The target is a ribosomal protein L7Ae/L30e/S12e/Gadd45 domain-containing protein.

Its sequence is: MRSMRKWKRSFPKMSEQTGEAQKSANIKKLLSTLGLCARAGKVIYGVPMICDGMRRSKGERPVTVFEASDTSENTHKKITDKCVFYKVKHIRLDCDGASLAAALGKTSSLGAVAVTDEKMSGMVEKYI

Our starting minibinder is: QARMRRYARQAERLFRFFRRRGRRSGKLSALMILLGAPDPEENESVIAMLLRDVAREVERIKRQ

Modelled complex:
Amino acid sequence: MRSMRKWKRSFPKMSEQTGEAQKSANIKKLLSTLGLCARAGKVIYGVPMICDGMRRSKGERPVTVFEASDTSENTHKKITDKCVFYKVKHIRLDCDGASLAAALGKTSSLGAVAVTDEKMSGMVEKYI
Amino acid sequence: QARMRRYARQAERLFRFFRRRGRRSGKLSALMILLGAPDPEENESVIAMLLRDVAREVERIKRQ
């Protein structure tokens, strides 16, 4: 039974392709679900407005910040520090700011968006 | 299920309100998408929330 060495070479390649297809399908569903959140009026766009939203005691406050993959080091640190200080969940996405913007009907790239409803954030997080 | 059918009927009444007035609502759009999904029961709490949000939107419009 020739097998374990020959078989192993074949399988790692197939496993990696399956994992990447699942990741790609997940990010598409994640972005579509963010679009749903936006339709529902539960999204804040862009780092300045998100930071302002974290300071709010009433109204729509960030529950989770979703950051694009291609933010600058300085931007990433700013988001991280604010989310830690205000105890807001912070997730870095596997998509760039252009893709994030396109999914939300925006023409300018987005460094981050925040969801302001806990239940809808859970819908998005299903695809992390 | 009886509860999901009731939600769908409520959503349809709200949809007719906007249609008759030529108005659009993003919240209503999100609600109809979730109700039309294969397993709407998975999102029942969000559906219930959106029903309340759309109803409040309708009341704001009526007071204008």

Every structure and binding effect here is inferred by computation, not observed in an experiment.

We begin with leucine in place of Lys27, in the binder's second helix. The lysine hydrogen-bonds to the backbone of target Arg39 and Ala40, rests against Ala40, and lies near the like-charged Lys42. The modelled interface is essentially unchanged in quality, so we keep lysine. Leucine retains the backbone bond to Arg39 and the contact with Ala40; losing a hydrogen bond may be offset by relieving charge repulsion.

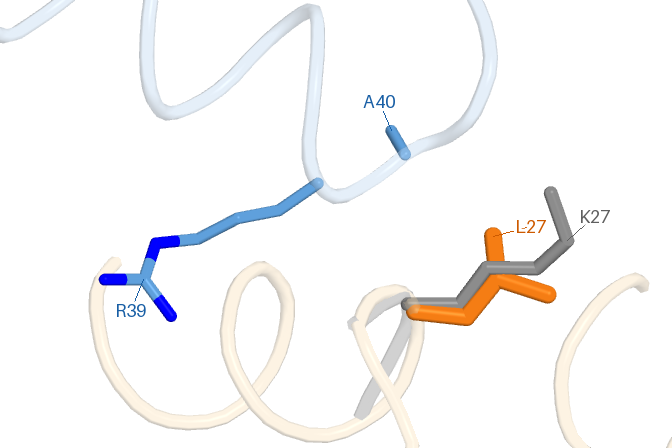
Leucine (orange) in place of Lys27 (gray), with target Arg39 and Ala40 (blue) and the old binder laid onto the new pose. In every panel, a dashed line is a polar contact in that particular model; the description keeps to bonds found in a majority of the models.

In the third helix, we try phenylalanine in place of Val46, which nestles against target Lys119, Met120 and Met123. The result is a large predicted loss. No reliable binding pose emerges, perhaps because the ring needs more room than these neighbours allow.

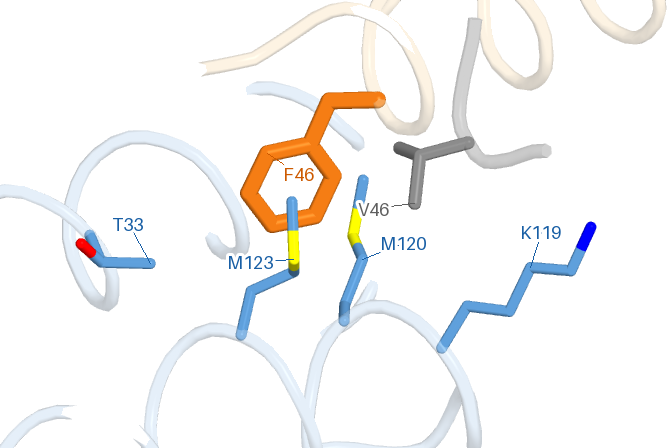
Phenylalanine in place of Val46, with target Thr33, Lys119, Met120 and Met123.

What about tryptophan in place of Val46, facing the same target residues? The modelled interface deteriorates sharply. Again the binder cannot be placed with confidence, which suggests a size limit, and valine stays.

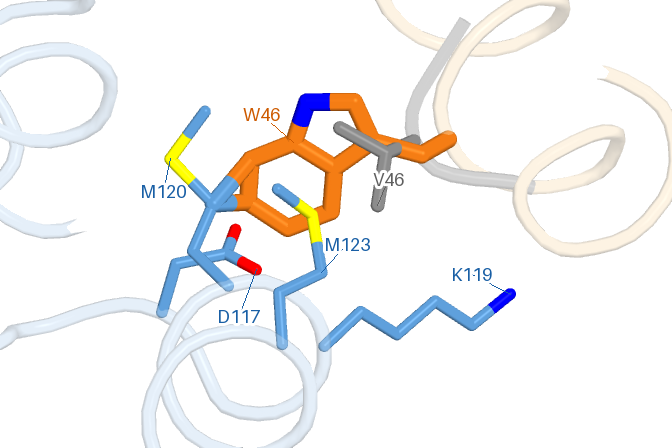
Tryptophan in place of Val46, with target Asp117, Lys119, Met120 and Met123.

Next comes serine in place of Leu34, a second-helix residue touching target Leu36 and Met123. This mutation is predicted to destabilize the complex. The pose becomes uncertain, and a small polar side chain probably cannot replace leucine's hydrophobic contact.

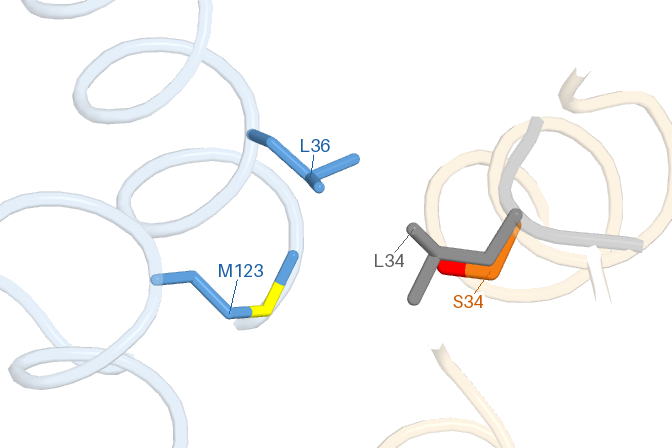
Serine in place of Leu34, laid onto the earlier pose, with target Leu36 and Met123.

Now consider glutamate in place of Gly26, where the second helix just grazes target Arg39 and Ala40. We get a large predicted loss, with no dependable pose. An acid near arginine might seem attractive, but there may be no space here for a side chain.

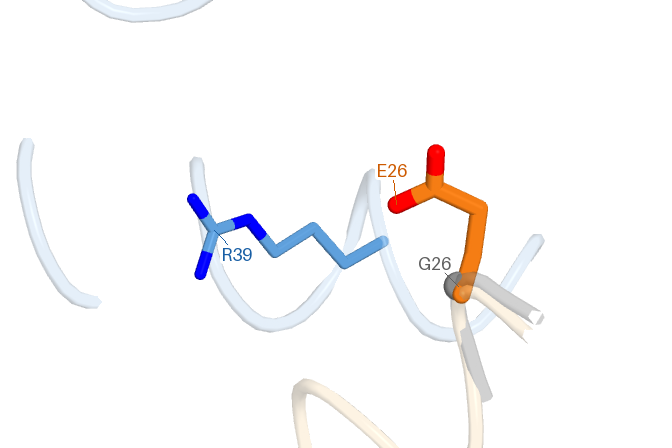
Glutamate in place of Gly26, with target Arg39.

With valine in place of Gly26, a nonpolar group takes that same spot beside target Arg39 and Ala40. It is predicted to destabilize the complex severely. Its pose is also unresolved, pointing to bulk rather than charge as the likely problem.

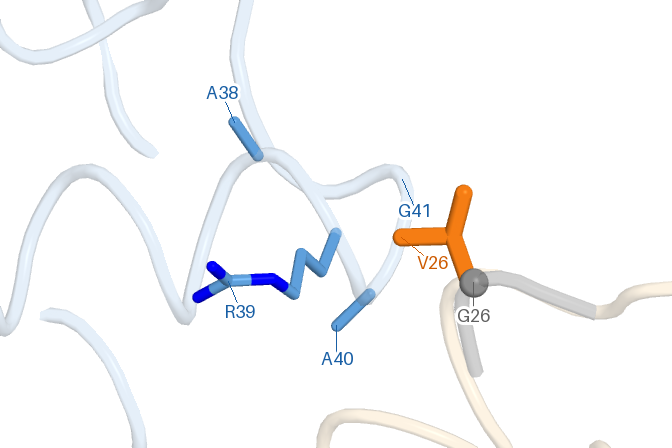
Valine in place of Gly26, laid onto the earlier pose, with target Ala38, Arg39, Ala40 and Gly41.

Further along the second helix, we put glutamine in place of Gly36, which makes no consistent contact with the target. The modelled interface improves greatly, and this variant becomes the parent sequence on which we build. Glutamine makes no consistent contact either, so contacts do not explain the result. It favors helices more than glycine does, and may steady the binder's own fold.

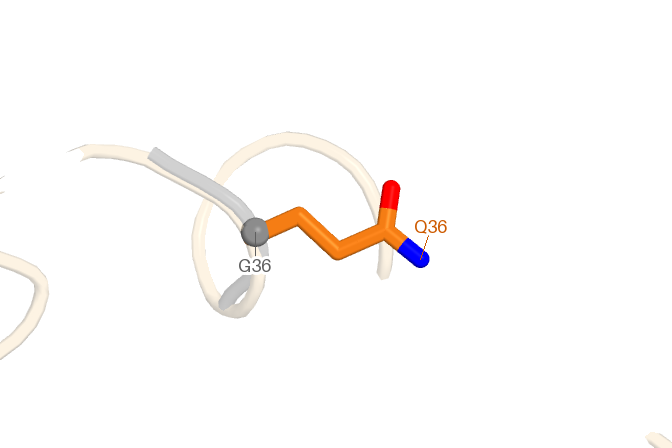
Glutamine in place of Gly36, with no target residue close enough to draw.

On the third helix, take tryptophan in place of Asp53, which forms a salt bridge with target Lys42. Here there is a predicted loss. The binder adopts a different pose in which tryptophan finds no lasting partner, plausibly because the charge pair helped to hold the original orientation.

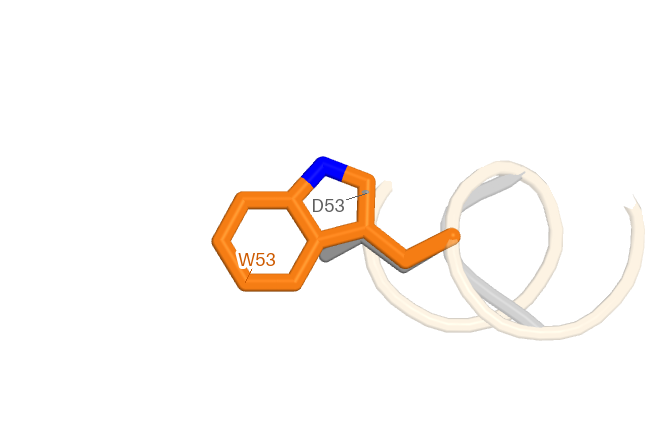
Tryptophan in place of Asp53, with the old binder laid onto the new pose and no target residue near enough to show.

We return to the second helix for tyrosine in place of Lys27, the residue bonded to the backbone of target Arg39 and Ala40. The modelled interface deteriorates badly, leaving no trustworthy pose. Since leucine is tolerated in the starting sequence, the rigid aromatic ring is a likelier cause than the missing charge.

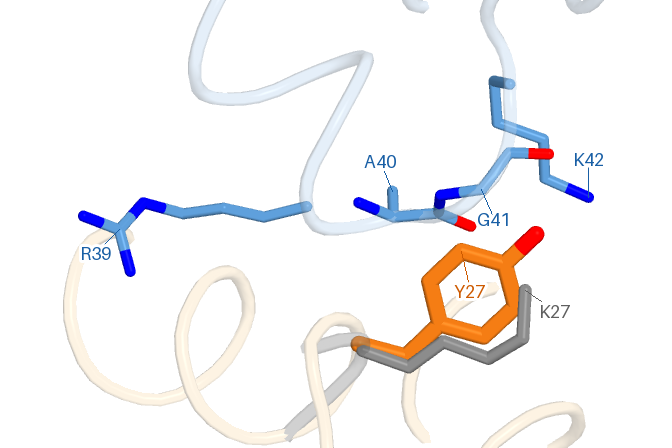
Tyrosine in place of Lys27, laid onto the earlier pose, with target Arg39, Ala40, Gly41 and Lys42.

A helical turn away, we try tryptophan in place of Ala30, which in the parent sequence sits against target Leu36 and Ala40. A large predicted loss follows. The binder has no well-defined placement, as we might expect if the helix lies too close to the target to admit a bulky ring.

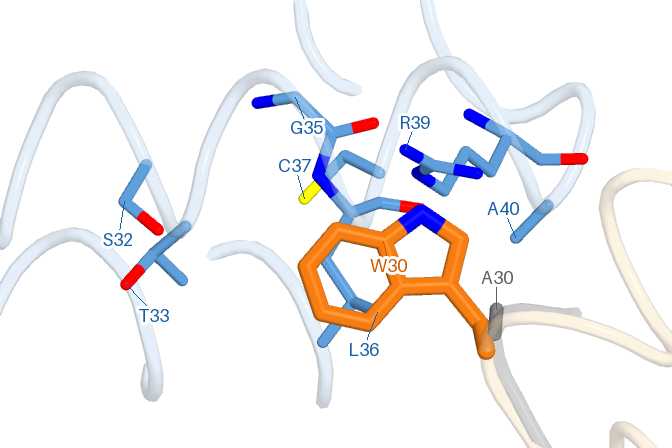
Tryptophan in place of Ala30, laid onto the earlier pose, with target residues including Leu36, Arg39 and Ala40.

Another variant has aspartate in place of Gly26, at that glancing contact with target Arg39 and Ala40. This is predicted to destabilize the complex strongly. The pose shifts, and aspartate gains no regular contact. Binder Lys27 loses its hydrogen bond to target Ala40 and moves away from target Lys42, while binder Ile33 parts from target Arg39. As with glutamate and valine, added bulk probably prevents a close approach.

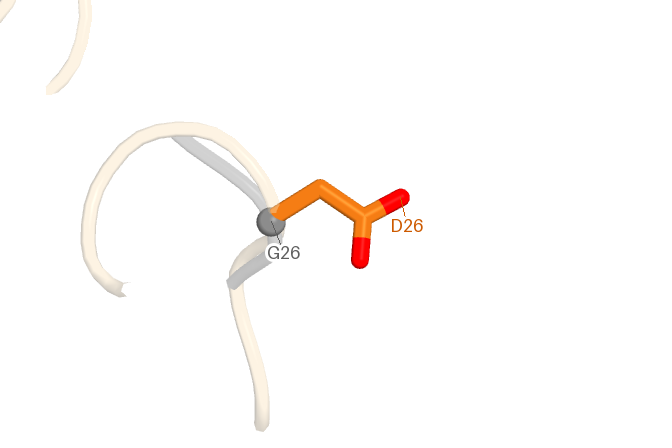
Aspartate in place of Gly26, with the old binder laid onto the new pose and no target residue near enough to show.

At the binder's amino terminus, we put methionine in place of Gln1, a loop residue with no sustained target contact. There is no appreciable predicted change, and the parent sequence stands. Methionine does not engage the target either, which likely explains why.

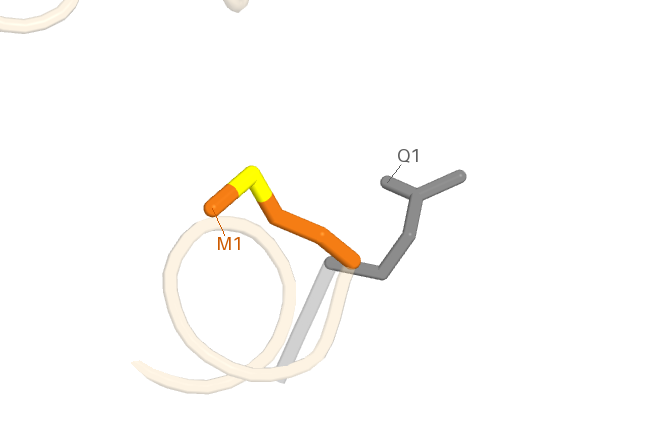
Methionine in place of Gln1, with no target residue close enough to draw.

Now take phenylalanine in place of Leu50, a third-helix residue that leans on target Ala40. The modelled interface deteriorates markedly, and no convincing pose is found. Both side chains are hydrophobic, so the difficulty is presumably the ring's size or flat shape.

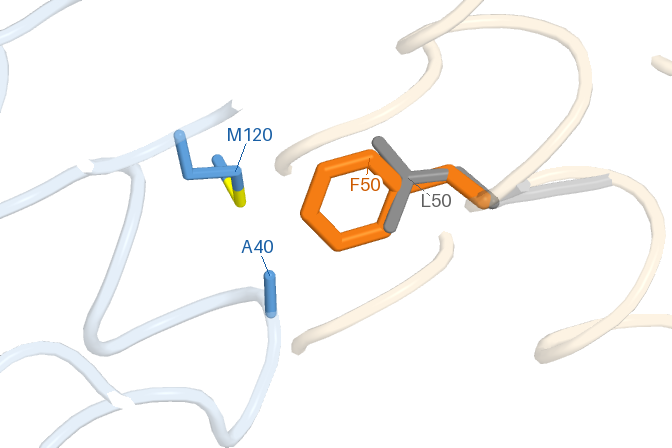
Phenylalanine in place of Leu50, laid onto the earlier pose, with target Ala40 and Met120.

In the second helix, we try arginine in place of Ser29, which hydrogen-bonds to target Arg39. The predicted loss is large. The new arginine lies against Arg39, bringing positive charges together, while binder Ala30 loses contact with target Ala40 and binder Ile33 with target Arg39. Repulsion and crowding may both be prying the helix away.

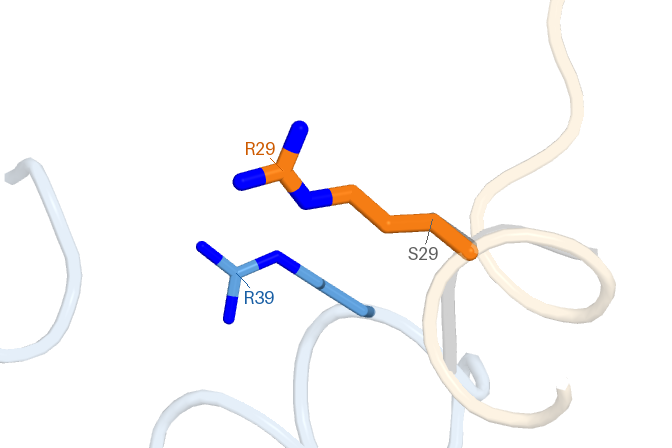
Arginine in place of Ser29, with target Arg39.

One residue along, consider leucine in place of Ala30, whose methyl group meets target Leu36 and Ala40. The modelled interface deteriorates greatly. The binder settles into another pose, where leucine has no persistent contact with the target. Taken with the tryptophan variant, this suggests that even a medium-sized side chain is too much here.

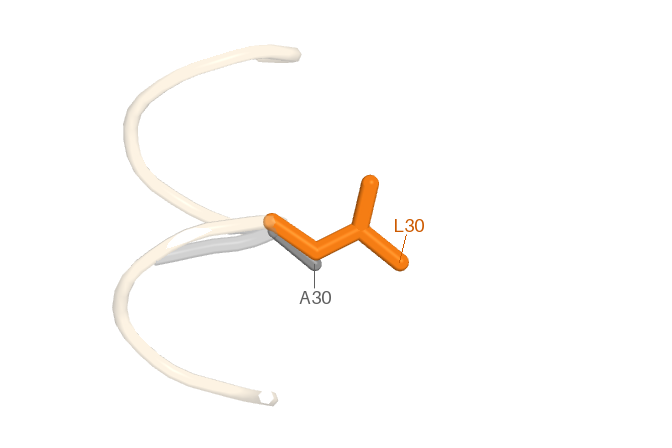
Leucine in place of Ala30, with the old binder laid onto the new pose and no target residue close enough to draw.

Then we have glutamate in place of Asp53, the third-helix partner of target Lys42 in a salt bridge. This brings a predicted gain, and we carry it forward. The salt bridge remains, so the contacts alone do not explain the difference; the longer side chain may reach the lysine more comfortably.

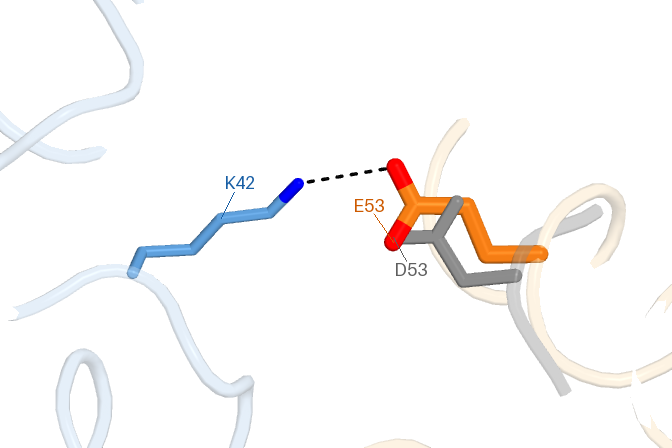
Glutamate in place of Asp53, with target Lys42.

The best design overall therefore has glutamine in place of Gly36 and glutamate in place of Asp53. It shows a large predicted gain over the starting minibinder, and its interface is modelled with confidence.

Its sequence is: QARMRRYARQAERLFRFFRRRGRRSGKLSALMILLQAPDPEENESVIAMLLREVAREVERIKRQ

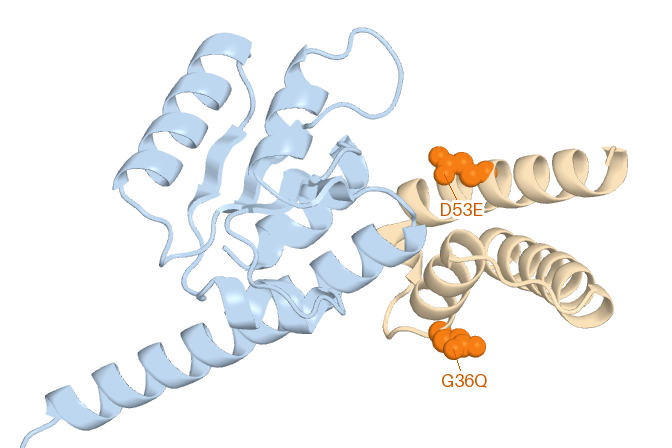
The whole final complex, with the target in pale blue, the binder in pale orange, and binder Gln36 and Glu53 as orange spheres.

So what does this target want from a binder? The predictions favor two helices presenting closely fitted aliphatic side chains. Binder Ala30, Ile33 and Leu34 gather around target Leu36, while binder Val46 meets target Lys119, Met120 and Met123, and binder Met49 adds contacts with target Asp117 and Met120. Where the second helix passes target Arg39 and Ala40, small residues are preferred, with glycine at binder position 26 and alanine at 30.

Around this core, the models favor serine at binder position 29 to hydrogen-bond with target Arg39, and an acid at 53, preferably glutamate, to pair with target Lys42. Binder position 27 keeps its backbone bond to target Arg39 with either lysine or leucine. Glutamine is strongly preferred over glycine at binder position 36, perhaps because it supports the helix itself.

The predictions argue against aromatic rings at binder positions 27, 30, 46, 50 and 53, against added bulk at 26 or 30, against trading the leucine at 34 for a small polar residue, and against an arginine at 29 facing the target's own Arg39.